# Designing a minibinder against a DUF4288 protein

The target, a DUF4288 domain-containing protein from Oceanospirillales (possibly one domain of it): MSEWKVYAVKTLYRTKTSGVAHSQAEGYSDEFDMVEERIVTIKARSFDEATKRAEREAEEYASDSFINPFGQQVSWYFTGESVAFEPFDSVPANIEVFSNTYLIPRTMSDEQLGDNVLGVAHENEQNLRLNFLNSELAGFR

The starting design, a minibinder of 92 residues: MELLPDPIQETIAPEELEARVAAAIAEHPDEILLVTVKFRDPDGKIHRYGYLADADGDPVYLPVLASPDEVREQLDEHDIGLISLTINRYRQ

Here is the predicted structure of the unmutated complex.
């Protein structure tokens, strides 16, 4: 019978722009998307259950949209990319413990983003890998 | 643009936003700043807005961004008490 534990799950969110710009203002550049990298804690009985619960929360979290200065709709969505790990120390459940938002090249696919940011998920027993991942993202631009 | 390390990540009152951004610009006058504001409205929904700022006032406008005026309007419309501010720095 599986034991309840608290897991940390990293999820990735991205913008999508739709609609036609009212005008092409000076300085308009369609070269980037915005990404949020977020870690929440989830109480669950396994990595798989923690991931499923976190992904459900991520879909609700990523529901906002707005209209940019050019009249286009910008929507946030959950990329479907996630990785779970078990913290070494006891931590509270159901809280956000990390969030960072930055630009990526639009040409980077969600899969490439997940590979770059979550590529160390196979070493998921080390909390320090999350800090190292942030440094690696700074280097690929 | 090259993303630089060590973002500013703070929880502040919405009234402090413009002064905090101005301070970040003064500290990093040769960089482009991505200012991201996140808040929860009274219904519990998350709102996320970003915009660029720099010392020269010649911003690159990206479709994925809001304007600073729109961010201020949203903060005022929802009567927000706290925001999560993230500022990432870029070298052009």

The site consists mostly of target strands and loops, with a short piece of helix. It offers nonpolar side chains such as Met34, Tyr61, Phe66, Phe70, Trp76, Tyr102 and Leu103, alongside the acidic Glu36, Asp64 and Glu96 and the basic Arg38. The binder meets it with residues from all four of its strands and with a loop that includes positions 61 to 66.

All structures and binding outcomes here come from prediction, and none has been measured. Each mutant is compared with the parent, meaning the best design so far, and mutations always refer to the binder.

## 1. Tyr49→Ser/Pro63→Leu/Tyr90→Ser

Predicted binding is much weaker for this mutant, so the starting design remains the parent. Binder Tyr49 rests against target Phe66, which serine hardly reaches. Binder Pro63 fits along target Tyr28, Ser29 and Asp30 and makes a backbone hydrogen bond to Asn68, whereas leucine only grazes the target. Ser90 loses the tyrosine's hydrogen bond to the target Leu103 backbone. The binder also settles into a different position, and no single mutation can be blamed.

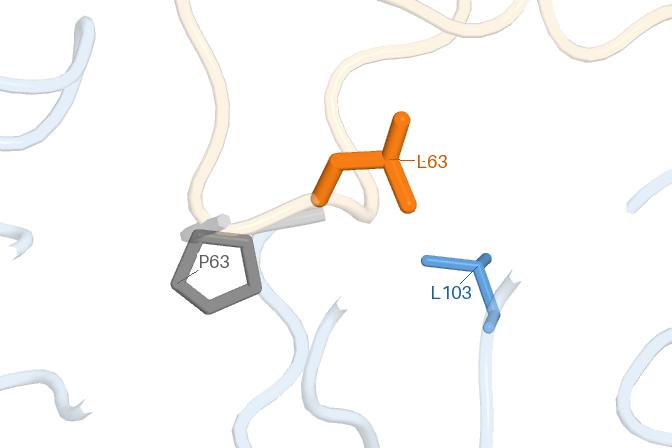
Pro63→Leu near target Leu103, with the old binder laid onto the new pose, the old side chain gray, the new one orange and target residues blue. The close-ups each come from a single predicted structure, whose polar contacts are dashed; some don't hold up in repeat predictions, and the text doesn't count them.

## 2. Ile46→Lys

This mutation is expected to reduce affinity, and the parent stays. Ile46, on the binder's third strand, lies against target Tyr61. Lysine keeps that contact and adds a salt bridge to target Glu96, but it also brings a positive charge close to target Arg38. Repulsion may outweigh the new bridge, particularly as binder Lys38 already pairs with Glu96.

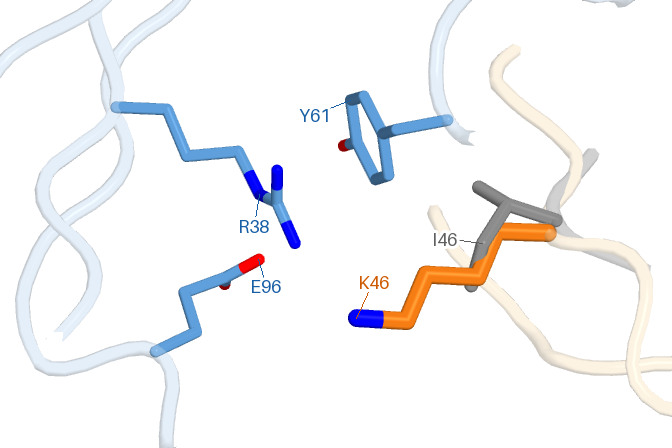
Ile46→Lys with target Arg38, Tyr61 and Glu96.

## 3. Gly50→Met

The result is a large predicted loss, and the mutation is dropped. Gly50, also on the third strand, only skims target Met34. Methionine reaches Met34, Trp76 and Thr101, which looks like useful nonpolar contact. However, nearby binder Arg48 loses its hydrogen bonds to target Tyr61 and Asp64, along with its salt bridge to Asp64. The added bulk probably crowds a region that already fits closely.

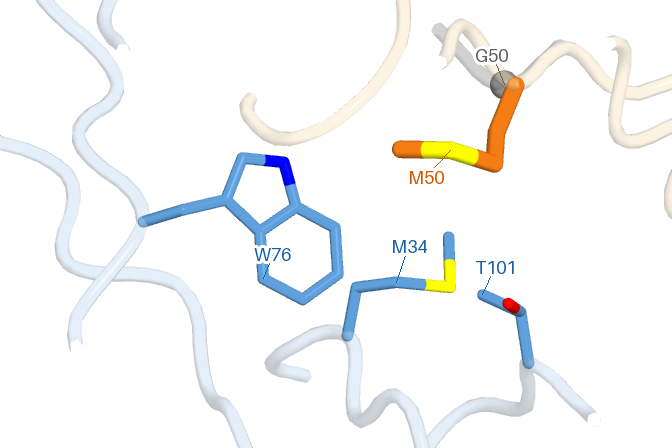
Gly50→Met with target Met34, Trp76 and Thr101.

## 4. Leu34→Ile/His47→Phe/Arg48→Ser

Predicted affinity is far lower, leaving the parent in place. Binder Arg48 forms salt bridges with target Glu36 and Asp64, hydrogen-bonds to the Tyr61 backbone and leans on Tyr61 and Trp76. Serine retains only a faint contact with Trp76. On the second strand, Ile34 trades target Tyr102 for Leu103, while binder position 47 stays marginal with either side chain. Losing the arginine is the likeliest cause, though this mutant does not isolate it.

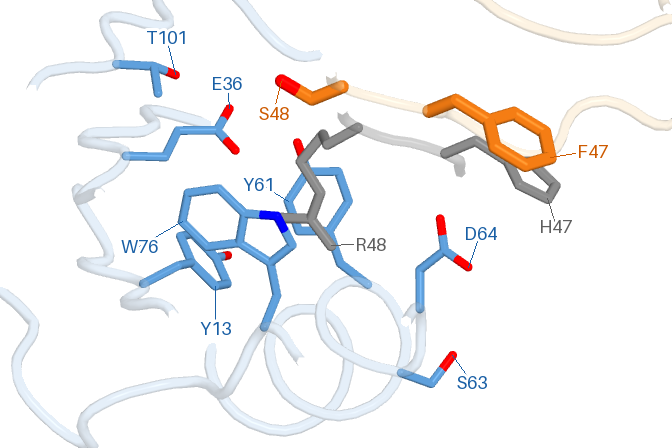
Arg48→Ser and His47→Phe with target residues including Glu36, Tyr61, Asp64 and Trp76.

## 5. Lys38→Leu

Leucine here gives weaker predicted binding and is not kept. From the binder's second strand, Lys38 bridges target Glu36 and Glu96 and hydrogen-bonds to Tyr61 and Ser99. Leucine can make none of these bonds and scarcely meets Glu36 and Tyr61. The mutation does remove a positive charge near target Arg38, but the lysine's polar partners appear to more than repay that repulsion.

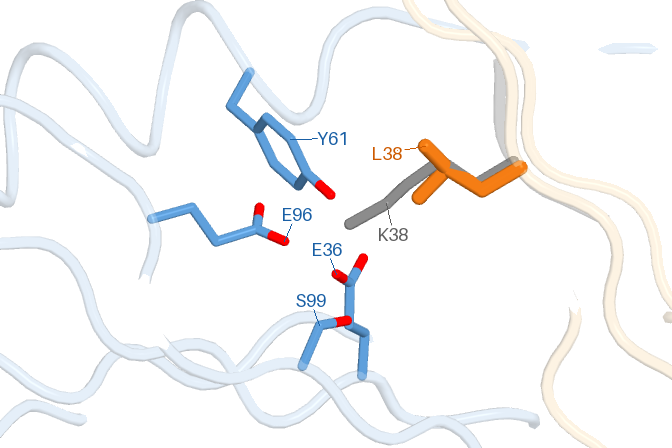
Lys38→Leu with target Glu36, Tyr61, Glu96 and Ser99.

## 6. Ile46→Thr

Predicted affinity is essentially unchanged, so the parent keeps Ile46. Threonine, like isoleucine, is branched at the β-carbon and uncharged, and it preserves the contact with target Tyr61. Next door, binder Lys45 gains a hydrogen bond to the target Ser63 backbone, with no evident benefit. The contrast with mutant 2 suggests that position 46 accepts some polarity more readily than a long, positive side chain.

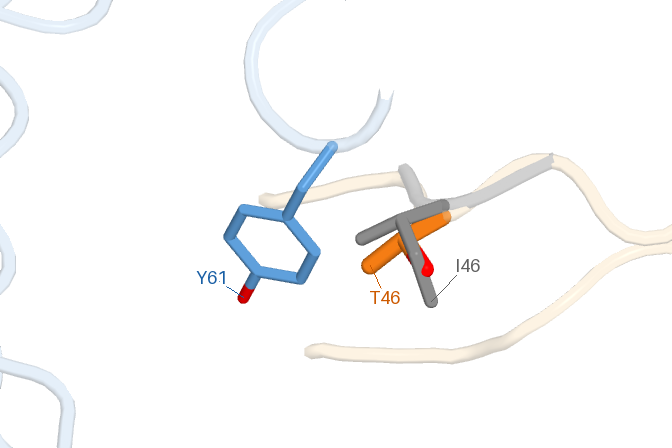
Ile46→Thr with target Tyr61.

## 7. Tyr61→Phe

Predicted binding is stronger, and this mutant becomes the parent. In the binder's loop, Tyr61 lies against target Phe70 while its backbone hydrogen-bonds to those of Gly27 and Ser29. Phenylalanine keeps the Phe70 contact and the Ser29 bond. The Gly27 bond goes, as does the bond from binder Arg48 to the target Tyr61 backbone. These contacts do not explain the gain, although a ring without a hydroxyl may be cheaper to shield from water.

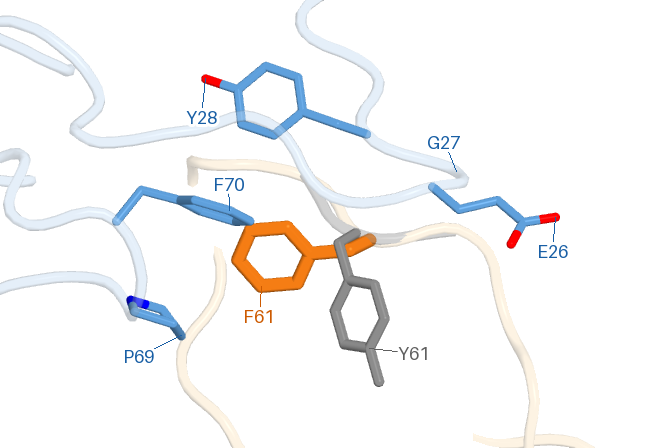
Tyr61→Phe with target Glu26, Gly27, Tyr28, Pro69 and Phe70.

## 8. Leu65→Phe/Ala66→Tyr/Tyr90→Glu

Together these mutations are expected to reduce affinity sharply, and the Phe61 parent stands. In the loop, binder Phe65 keeps target Met34 and adds Leu103, while binder Tyr66 still meets target Phe66. On the fourth strand, Glu90 gives up both the tyrosine's contact with target Leu103 and its hydrogen bond to that backbone. Binder Met1 and Leu3 also leave target Phe32 and Tyr102. A poorly placed acid and a bulkier loop could both contribute.

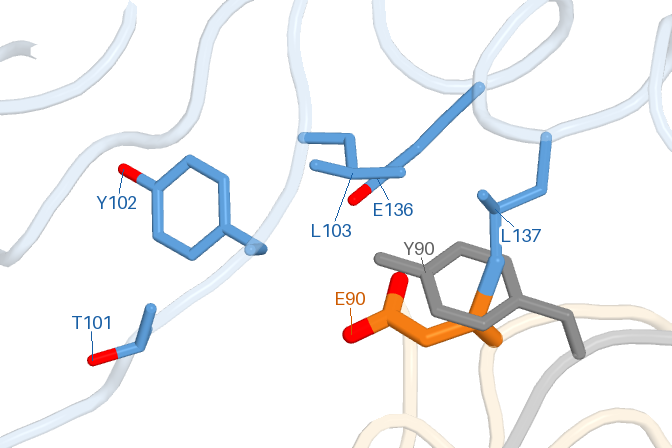
Tyr90→Glu with target residues including Thr101, Tyr102 and Leu103.

## 9. Leu3→Phe/Pro7→Tyr/Gln9→Arg

This combination brings a large predicted loss and is set aside. Near the binder's N-terminus, Tyr7 gains contact with target Phe98 and Asn100, and Arg9 forms a salt bridge to Glu96. In exchange, Gln9's hydrogen bond to the target Ser99 backbone disappears, and Phe3 finds no lasting partner where leucine had Tyr102. Binder Phe61 also loses its bond to target Ser29, so the disturbance seems to spread well beyond the mutated segment.

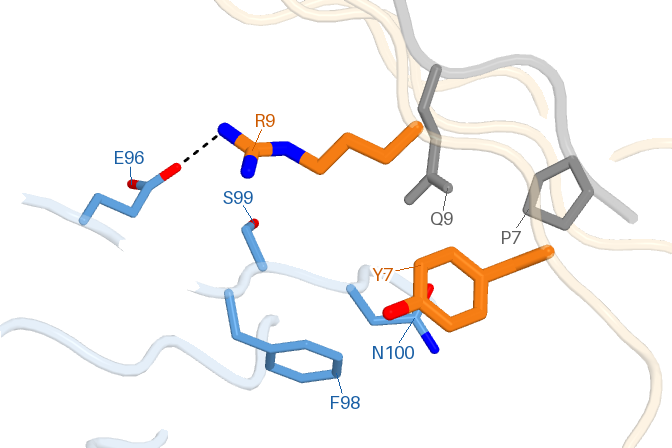
Gln9→Arg and Pro7→Tyr with target Glu96, Phe98, Ser99 and Asn100.

## 10. Leu62→Phe

Predicted binding stays about level, and the parent is retained. Leucine and phenylalanine at this loop position touch the same target residues, Ser29, Phe32 and Leu103, though binder Met1 loses its own contact with Phe32. There appears to be room for either nonpolar side chain, with no net reward for the larger one.

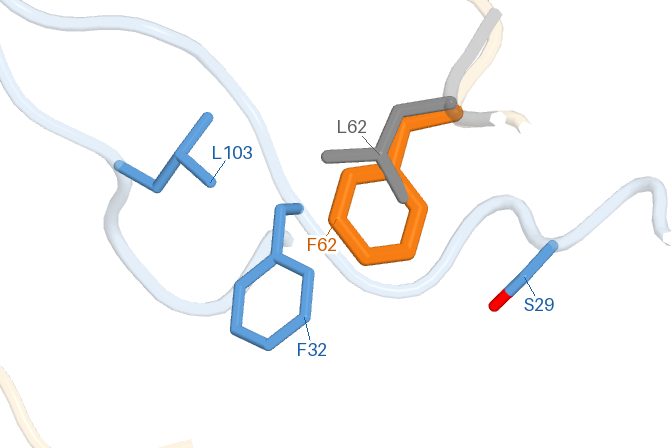
Leu62→Phe with target Ser29, Phe32 and Leu103.

## 11. Arg48→Phe

Predicted affinity is lower, so Arg48 stays. Phenylalanine sits against target Glu36, Trp76 and Thr101, but the salt bridges to Glu36 and Asp64 and the backbone hydrogen bond to Asp64 are gone. Binder Lys45 picks up a bridge to Asp64, which does not make up the difference. Arginine probably suits this spot because it can both lie against aromatic rings and pair with acids.

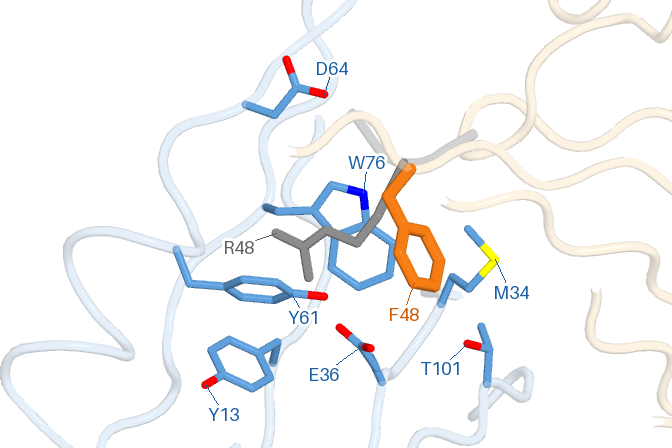
Arg48→Phe with target residues including Glu36, Tyr61, Asp64, Trp76 and Thr101.

## 12. Glu2→Phe/Leu34→Lys/Phe61→Ile

The mutant has much weaker predicted binding and does not replace the parent. Binder position 2 stays clear of the target with either residue. Lys34 hydrogen-bonds to the target Thr101 backbone but puts a charge among Met34, Tyr102 and Leu103. Binder Ile61 keeps target Phe70 and loses the backbone bond to Ser29. Partly burying the lysine is a plausible cost, but its effect cannot be separated from the others.

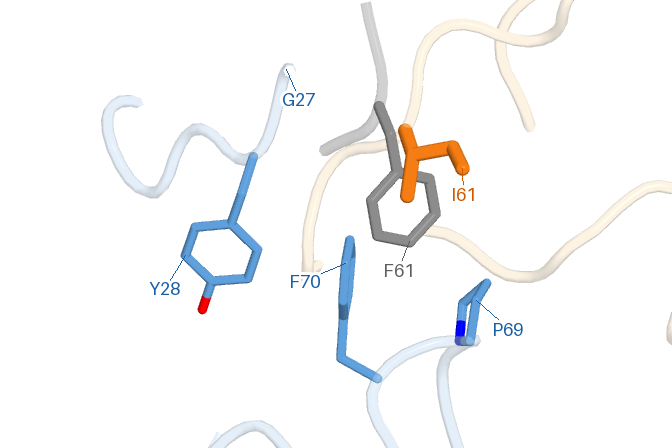
Phe61→Ile with target Gly27, Tyr28, Pro69 and Phe70.

## 13. Thr36→Tyr/Phe61→Trp/Thr86→Leu

Predicted affinity falls steeply, and the parent is unchanged. In the parent, binder Thr36 lies against target Thr101, Thr86 sits at the fringe of Ser99 to Thr101, and Phe61 meets Phe70. Every replacement is larger, so crowding is possible. The mutant cannot be placed reliably on the target, however, and its contacts cannot be interpreted.

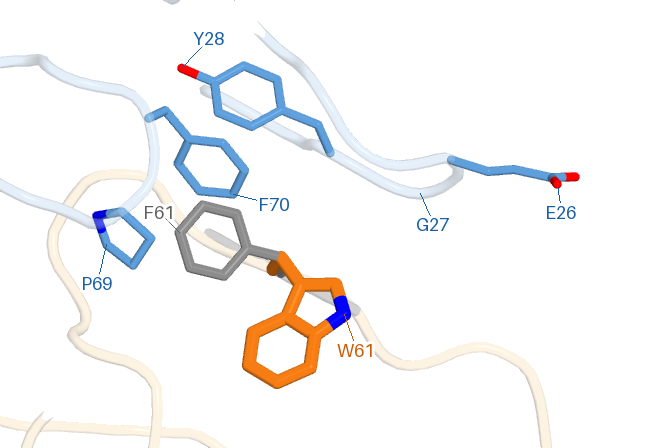
Phe61→Trp with target Glu26, Gly27, Tyr28, Pro69 and Phe70.

## 14. Leu34→Ile/Ile46→Lys/Ala66→Leu

These mutations give a predicted loss and are not carried forward. Binder Ile34 keeps target Leu103 but loses Tyr102, and binder Leu66 meets target Phe66 as alanine does. Lys46 again pairs with target Glu96 while approaching Arg38. Since that lysine lowers predicted affinity by itself in mutant 2, it may account for the result, which says little about the other two mutations.

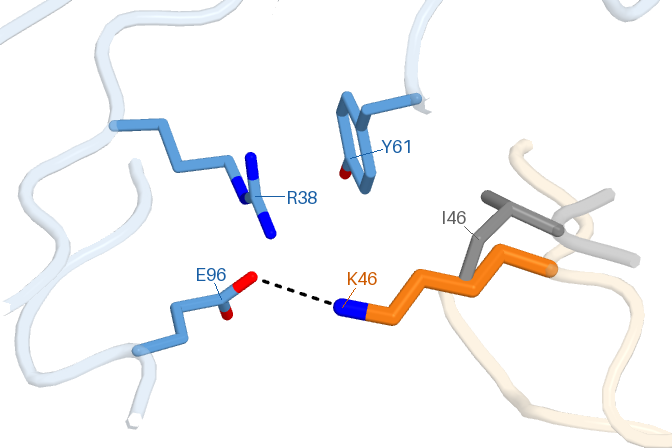
Ile46→Lys with target Arg38, Tyr61 and Glu96.

## 15. Ala66→Phe

The mutation is expected to reduce affinity, and the parent keeps its alanine. The new ring meets target Phe66, but binder Tyr49 loses its contact with that same residue. Binder Arg48 also loses its salt bridge and backbone hydrogen bond to target Asp64. An aromatic side chain at this loop position seems to compete for space with the binder's own third strand.

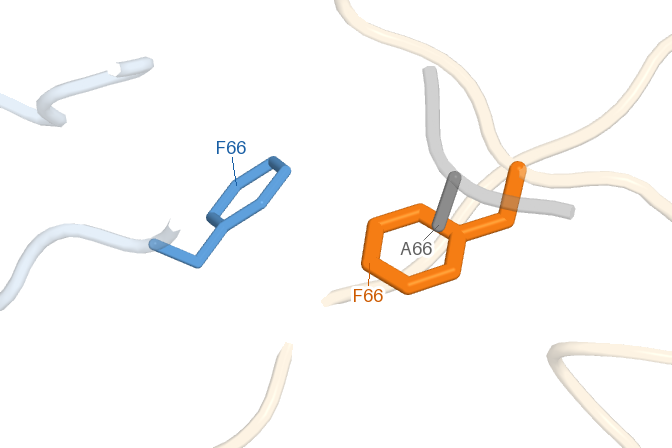
Binder Ala66→Phe with target Phe66.

## 16. Phe61→Pro/Val64→Pro/Ala66→Leu

This set is expected to enhance affinity, and all three mutations pass into the new parent. Binder Pro61 gives up the backbone bond to target Ser29 but touches Pro69 as well as Phe70. Pro64 keeps valine's partners, target Thr15 and Asp33, and adds Met34, while Leu66 stays against target Phe66. Elsewhere, binder Pro63 gains target Thr17, and Arg48 recovers its bond to the target Tyr61 backbone.

Proline restricts backbone motion, so the loop may now be held closer to its bound shape. That remains an inference, since the three mutations arrive together.

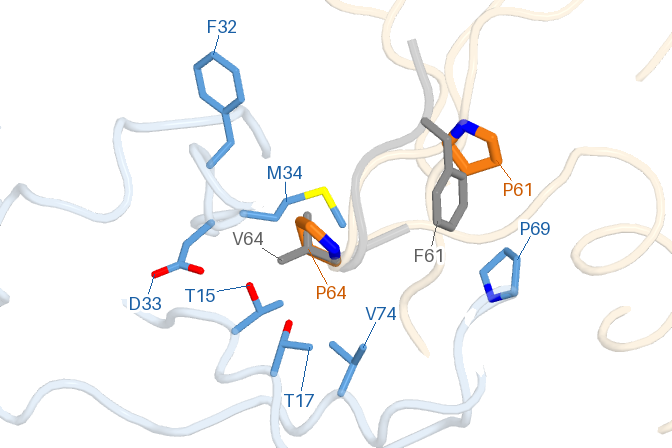
Val64→Pro and Phe61→Pro with target residues including Thr15, Asp33, Met34 and Pro69.

## 17. Ile46→Thr

In the new parent, this mutation leaves predicted affinity about the same and is not adopted. Threonine again holds isoleucine's contact with target Tyr61. The agreement with mutant 6 suggests that a compact, uncharged side chain is enough here with either version of the loop.

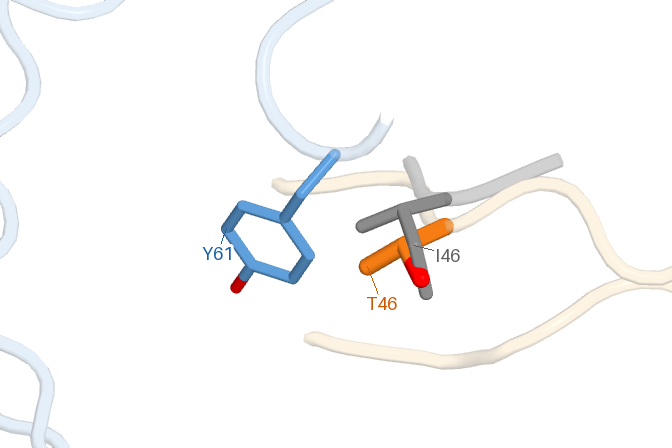
Ile46→Thr with target Tyr61.

## 18. Leu34→Met/Arg48→Trp/Pro64→Arg

Predicted binding is far weaker, and the parent holds. Binder Met34 keeps leucine's partners and adds target Leu103. Trp48 retains only target Trp76, losing the arginine's salt bridge to Glu36 and its hydrogen bonds to Tyr61 and Asp64. Arg64 keeps target Thr15 but leaves Asp33 and Met34, forming no salt bridge despite the nearby acid. The changes at 48 and 64 are both plausible causes.

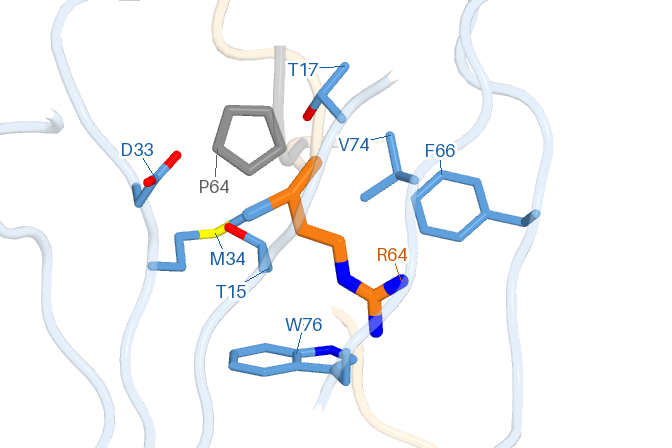
Pro64→Arg with target residues including Thr15, Asp33 and Met34.

## 19. Lys45→Arg/Val60→Pro/Leu66→Ala

There is no clear change in predicted affinity, so the parent stays. Binder Arg45 loses the lysine's contact with target Asp64, and Pro60, like valine, only brushes target Glu26 and Gly27. Binder Ala66 still reaches target Phe66. Unless the mutations offset one another, Leu66 is dispensable, which points tentatively to the prolines as the source of the predicted gain in mutant 16.

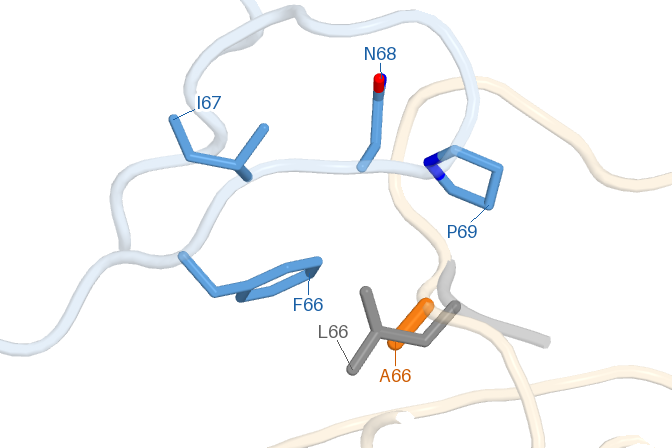
Leu66→Ala with target Phe66, Ile67, Asn68 and Pro69.

## The final design

The best design overall is mutant 16: MELLPDPIQETIAPEELEARVAAAIAEHPDEILLVTVKFRDPDGKIHRYGYLADADGDPVPLPPLLSPDEVREQLDEHDIGLISLTINRYRQ

It differs from the start by Tyr61→Pro/Val64→Pro/Ala66→Leu, all in one loop. Its predicted binding is stronger than that of the starting design, and its interface is modelled with confidence.

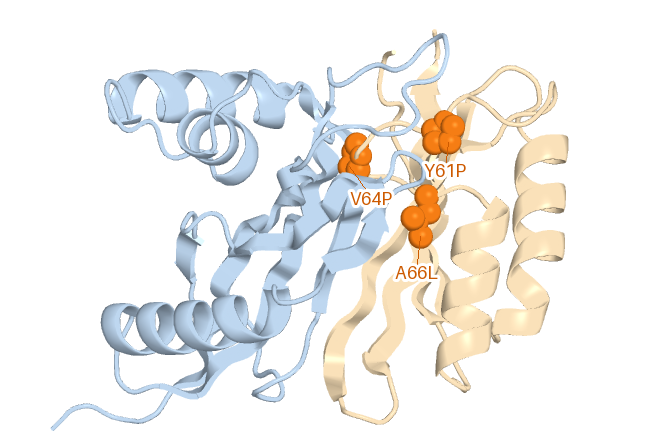
The whole final complex, with the target pale blue, the binder pale orange and the side chains that differ from the start shown as orange spheres.

## What this target wants from a binder

The predictions favor two positive side chains on the binder's strands: Lys38, between target Glu36 and Glu96, and Arg48, which pairs with Glu36 and lies against Tyr61 and Trp76. Replacing either alone with a nonpolar residue lowers predicted affinity. Nearby, they favor isoleucine or threonine at binder position 46 and glycine at 50.

In the binder's loop, the favored arrangement has prolines at 61, 63 and 64, contacting target residues that include Phe70, Tyr28 and Met34. Position 62 accepts leucine or phenylalanine, and alanine or leucine appears to serve at 66. Binder Leu3, Gln9, Leu34, Thr36, Tyr49, Leu65 and Tyr90 also seem worth keeping, although they are only ever changed in combinations.

The predictions argue against lysine at binder position 46, close to target Arg38, and against bulk such as methionine at 50 or an aromatic ring at 66. On this surface, a new contact is expected to be a poor trade if it disturbs the bonds around binder Arg48.